# Substitutions at an antibody interface with MltG

An arginine, the second of four in a row on one loop, is the most distinctive residue of this site on the endolytic transglycosylase MltG from a Spirochaetales bacterium. The binder is an antibody Fv. All structures and binding changes described here are computational predictions, not experimental observations.

Target sequence: MELTLSDVVIIASMIQRETNNPEQMPLIAQVIYNRLKDGMPLGIDATTRYGLKAWDRPLTTEDFNADYPYDTRRRRGLPPSGIGAPTLEALTAAFNPVYHDYFYYLHDKSGALHMGRTYDEHKENIANFLN

Starting design: VH: QVQLVQSGAEVKKPGSSVKVSCKASGGSLKDYVTSWVRQAPGQGLEWMGRINPLTGRTNYAQKFQGRVTITADESTSTAYMELSSLRSEDTAVYYCASRKVRIRQTPNMNDIWGQGTMVTVSS VL: DIQMTQSPSSLSASVGDRVTITCRASQGVDYYLAWYQQKPGKAPKLLIYDANRLQTGVPSRFSGSGSGTDFTFTISSLQPEDIATYYCQQYEHQIYTFGGGTKVEIK

Binder residues are marked VH or VL, and unmarked residues belong to the target. Numbering is sequential along each chain.

## VL at the arginine loop

Assuming the binder acquires VL p.Tyr32Arg + p.Asp50Phe, the complex is predicted to be far less stable. Originally, VL Tyr32 rests against Pro41 and hydrogen-bonds to the Arg73 backbone, while VL Asp50 forms a salt bridge with Arg76. The variant cannot be placed reliably on the target. Adding positive charge and removing negative charge beside the arginines is plausibly unfavorable, though neither substitution is tested alone. The starting sequence remains the working design.

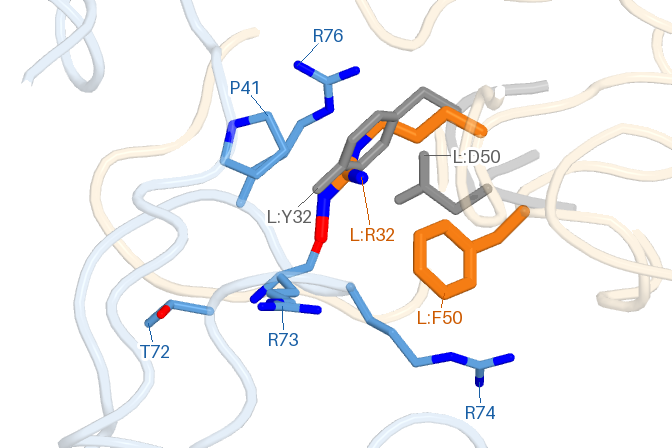
VL p.Tyr32Arg + p.Asp50Phe, with old side chains in gray, new ones in orange, and target Pro41, Thr72, Arg73, Arg74 and Arg76 in blue. Dashes in these pictures mark polar contacts in a single prediction; the text counts only contacts that most of the models share.

## VH around target Lys37

Once VH p.Leu54Tyr is introduced, the Fv becomes a tighter binder in the model. The leucine in CDR-H2 only grazes Lys37, whereas tyrosine lies against both Lys37 and Met1. Its broad ring probably covers more of their nonpolar carbons. Elsewhere, VL Gln94 gains a hydrogen bond to Asp38. The substitution enters the working design.

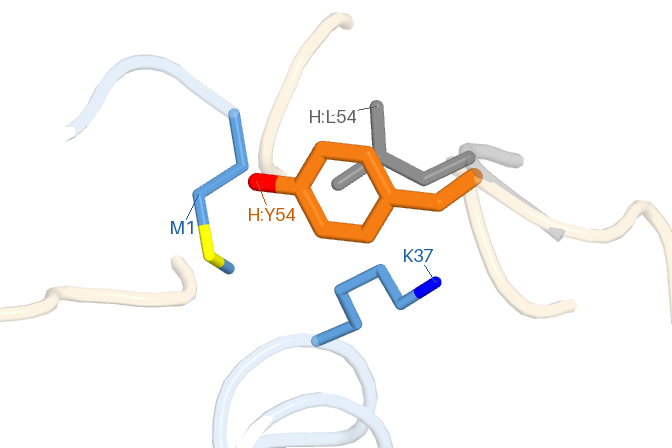
VH p.Leu54Tyr with target Met1 and Lys37.

In the calculation, VH p.Val101Asp appears to compromise binding severely. Valine in CDR-H3 contacts Lys37 and Gly39, but aspartate keeps only Lys37 and forms no salt bridge with it. The bond from VL Gln94 to Asp38 also disappears. A carboxylate may be costly to strip of water here, especially near the acidic Asp38. Valine stays.

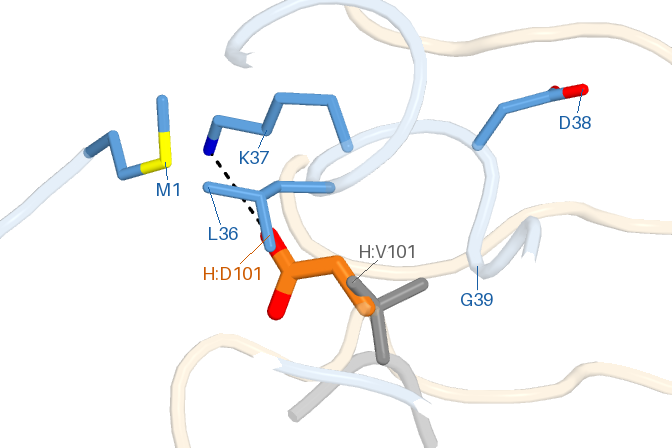
VH p.Val101Asp with target Met1, Leu36, Lys37, Asp38 and Gly39.

## VL around target Arg74

The VL p.Asn52Tyr substitution lowers predicted affinity. This CDR-L2 position trades a hydrogen bond to Arg74 for one to Asp67. Although VL Tyr31 gains a bond to Arg74, VL Arg53 loses its bond to that residue's backbone, and CDR-H3 loses packing against Gly39 and Leu78. The bulky ring may shift how the Fv sits, and it is not adopted.

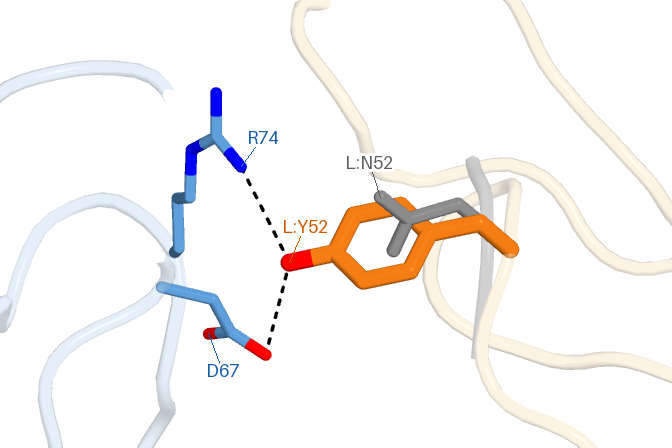
VL p.Asn52Tyr with target Asp67 and Arg74.

If the binder acquires VL p.Tyr31Glu, the complex is expected to be much less stable. In the working design, this CDR-L1 tyrosine lies against Phe64 and Arg74 and hydrogen-bonds to Asn65. Glutamate makes a salt bridge with Arg74 but gives up the other two partners, and VL Asn52 loses its bond to Arg74. Charge pairing apparently cannot replace the aromatic surface, so tyrosine is retained.

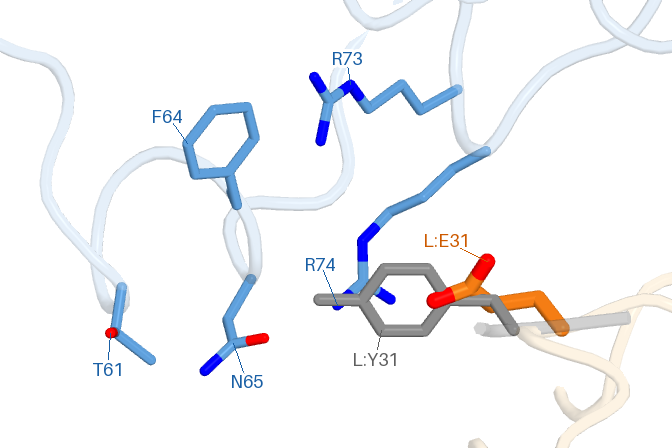
VL p.Tyr31Glu with target Thr61, Phe64, Asn65, Arg73 and Arg74.

With VL p.Arg53Met introduced, the Fv is modelled as a far weaker binder. Despite lying near the positive Arg74 and Arg75, the CDR-L2 arginine forms a salt bridge with Asp67 and a hydrogen bond to the Arg74 backbone. Methionine makes no lasting contact. In this design, those polar interactions seem to outweigh the repulsion, and arginine is kept.

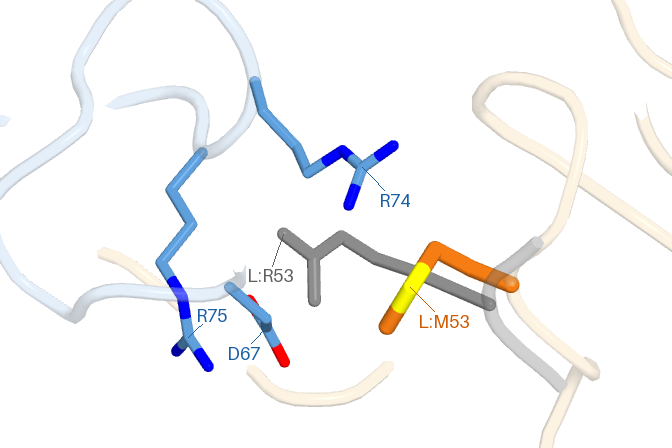
VL p.Arg53Met with target Asp67, Arg74 and Arg75.

## CDR-H3 and CDR-L1

According to the model, VH p.Asp111Tyr appears to boost binding. Neither residue at this CDR-H3 position touches the target consistently, so direct contacts do not explain the gain. VH Arg99 acquires a hydrogen bond to the Gly39 backbone while approaching the like-charged Arg76, and VL Tyr91 loses contact with Arg76. An indirect effect on loop shape is possible. The substitution is carried forward.

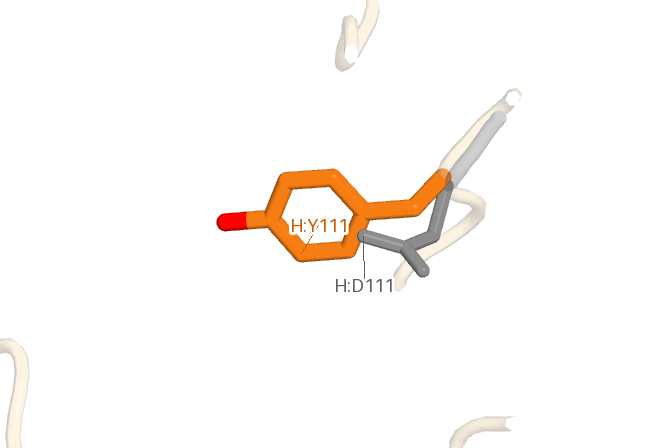
VH p.Asp111Tyr, with no target residue near enough to draw.

The VH p.Val101Ile substitution leaves predicted affinity about the same. Isoleucine preserves the contacts with Lys37 and Gly39 and adds one with Asp38. The position seems to accommodate a slightly larger nonpolar side chain without benefiting from it. The working design keeps valine.

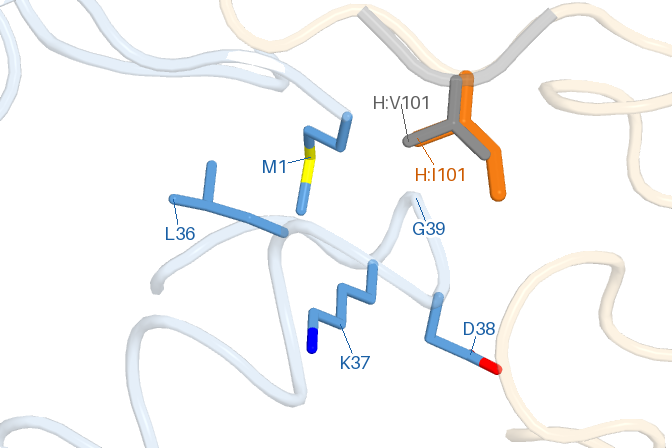
VH p.Val101Ile with target Met1, Leu36, Lys37, Asp38 and Gly39.

Assuming the binder takes on VH p.Ile103Val + VL p.Tyr32Gln, the computed complex is more stable. Like isoleucine, VH Val103 nestles against Met1, Leu3 and Leu78 and shares a backbone hydrogen bond with Leu78. It also touches Asp7. VL Gln32 retains tyrosine's contacts with Pro41 and the Arg73 backbone, and adds hydrogen bonds to Arg76 and the Arg74 backbone, which VL Arg53 releases. A neutral amide that both donates and accepts hydrogen bonds plausibly suits this loop, but the two contributions cannot be separated. Both substitutions join the working design.

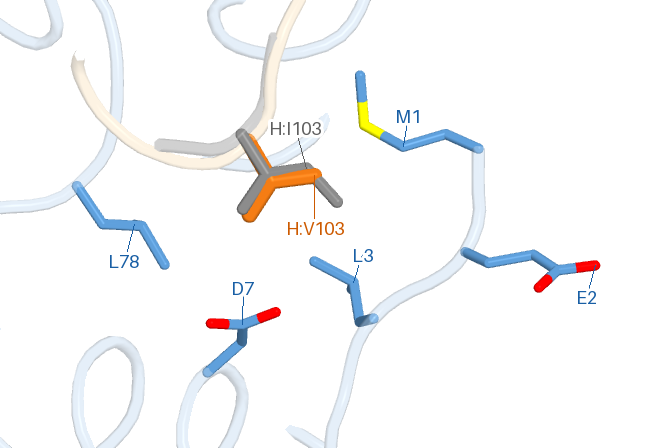
VH p.Ile103Val with target Met1, Glu2, Leu3, Asp7 and Leu78.

Once VH p.Val101Pro + VL p.Tyr31Arg is introduced, the Fv is predicted to bind far more weakly. Beforehand, VH Val101 contacts Lys37 and Gly39, and VL Tyr31 engages Phe64, Asn65 and Arg74. No dependable bound arrangement emerges for the variant. Proline could distort CDR-H3, and the new arginine could be repelled by the target's basic loop. Either or both may be responsible, and neither is kept.

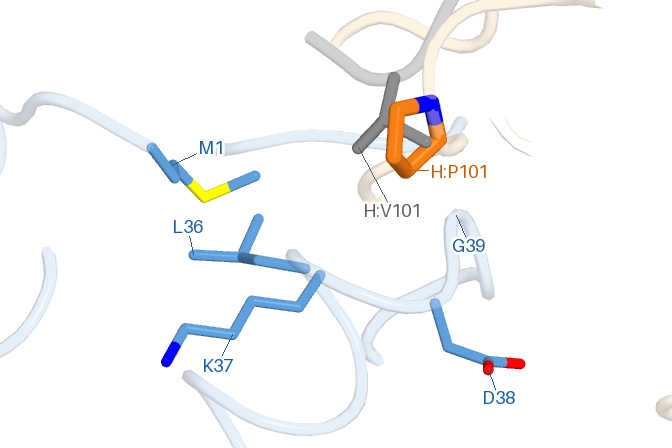
VH p.Val101Pro, superimposed on the earlier design's pose, with target Met1, Leu36, Lys37, Asp38 and Gly39.

## VL from target Arg74 to Tyr104

In the prediction, VL p.Tyr31Trp appears roughly neutral. Tryptophan maintains packing with Phe64 and Arg74, adds Arg73 and loses the hydrogen bond to Asn65. Taken with the charged variants, this suggests that an aromatic ring matters more here than the hydroxyl. Tyrosine remains.

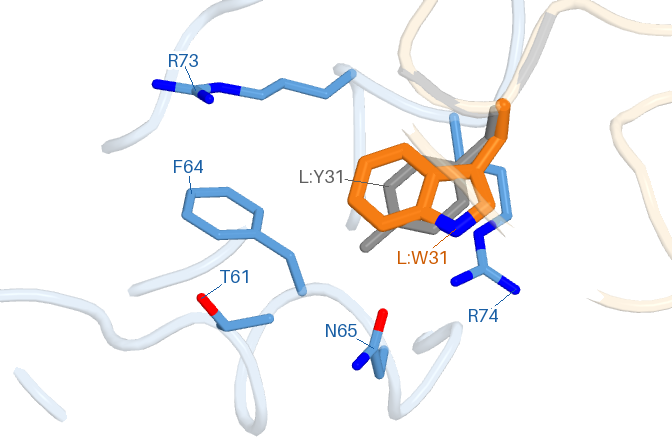
VL p.Tyr31Trp with target Thr61, Phe64, Asn65, Arg73 and Arg74.

The VL p.Asn52Pro substitution largely spares computed affinity. Proline only brushes Arg74, where asparagine forms a hydrogen bond, and other contacts lapse, including the bond from VH Gln105 to Arg75. Asparagine's bond therefore seems dispensable, which points to bulk as tyrosine's drawback at this position. The working design is unchanged.

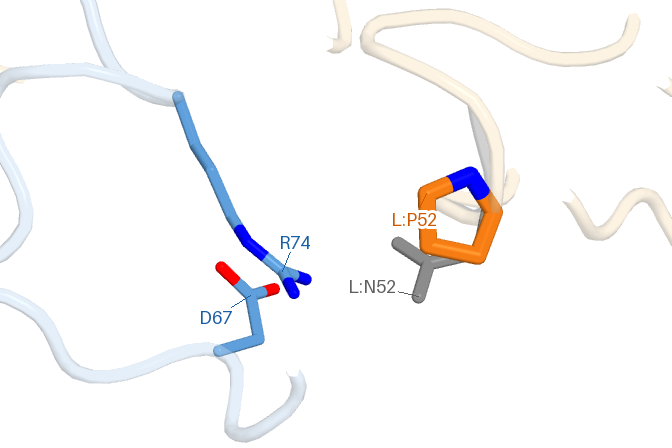
VL p.Asn52Pro with target Asp67 and Arg74.

Should the binder acquire VL p.His93Trp, the complex is expected to be less stable. Both rings at this CDR-L3 position lie against Tyr104 and Tyr119, but only histidine hydrogen-bonds to Tyr104. VH Arg50 and VH Arg99 also lose their bonds to the backbones of Asp38 and Gly39, respectively. The smaller, more polar ring probably fits better, and it stays.

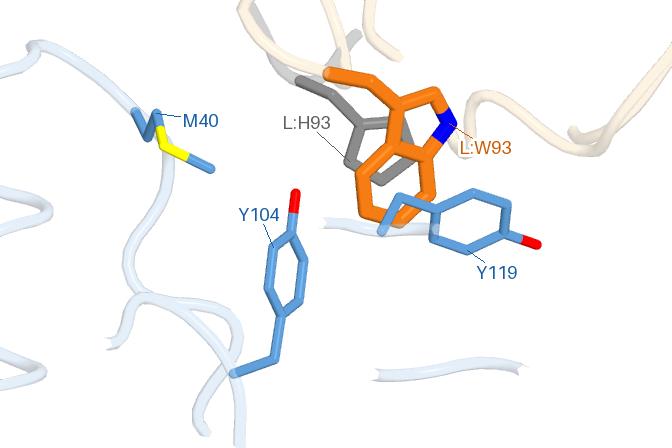
VL p.His93Trp with target Met40, Tyr104 and Tyr119.

## CDR-H1 and CDR-H2

After VH p.Val33Thr + p.Tyr54His is introduced, the Fv becomes a weaker binder in the model. VH Val33 has a marginal contact with Asp38, whereas threonine has no persistent partner. VH His54 still touches Met1 and Lys37, although with a smaller ring. Elsewhere, VH Val101 loses Lys37, VL Tyr31 loses its bond to Asn65, and VL Gln32 loses Pro41. These scattered losses may explain the result, which cannot be assigned to either substitution. Both are set aside.

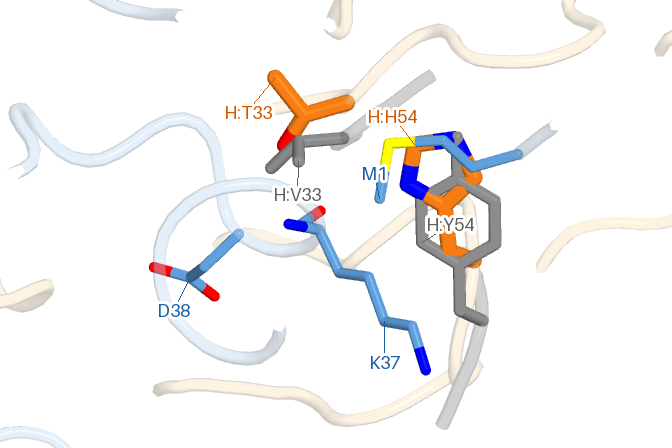
VH p.Val33Thr + p.Tyr54His with target Met1, Lys37 and Asp38.

## The whole interface

The best design carries VH p.Leu54Tyr + p.Ile103Val + p.Asp111Tyr and VL p.Tyr32Gln. It is predicted to bind far better than the start, with a confidently modelled interface.

Final design: VH: QVQLVQSGAEVKKPGSSVKVSCKASGGSLKDYVTSWVRQAPGQGLEWMGRINPYTGRTNYAQKFQGRVTITADESTSTAYMELSSLRSEDTAVYYCASRKVRVRQTPNMNYIWGQGTMVTVSS VL: DIQMTQSPSSLSASVGDRVTITCRASQGVDYQLAWYQQKPGKAPKLLIYDANRLQTGVPSRFSGSGSGTDFTFTISSLQPEDIATYYCQQYEHQIYTFGGGTKVEIK

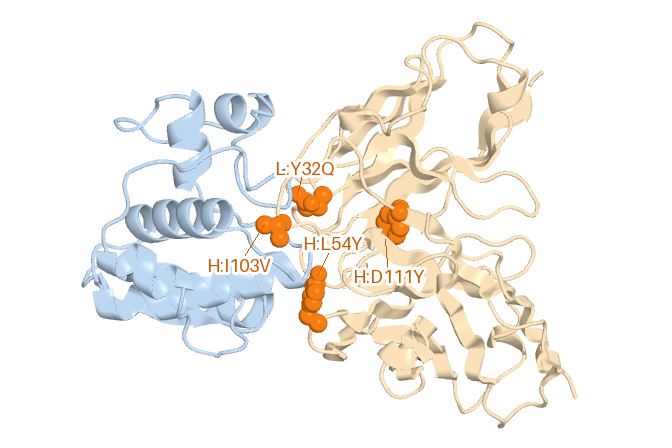
The final complex, with the target in pale blue, the binder in pale orange and side chains that differ from the start as orange spheres.

Along the target's arginine loop, the predictions favor an aromatic ring at VL 31 and acidic residues at VL 30 and VL 50, paired with Arg73 and Arg76. They also favor glutamine at VL 32, tested only together with valine at VH 103, which sits against Met1, Leu3 and Leu78. Arginine is preferred to methionine at VL 53, although its earlier polar contacts are absent from the final model.

Around Lys37, they favor tyrosine at VH 54 and a branched nonpolar residue at VH 101. VH Arg50, VH Asn52 and VL Gln94 hold Asp38, VH Arg104 pairs with Asp7, VH Gln105 bonds to Arg75 and nearby backbone, and VL His93 bonds to Tyr104. Tyrosine at VH 111 seems to help indirectly. The predictions disfavor charge at VH 101 or VL 31, larger rings at VL 52 or VL 93, and making VL 32 basic while removing the acid at VL 50.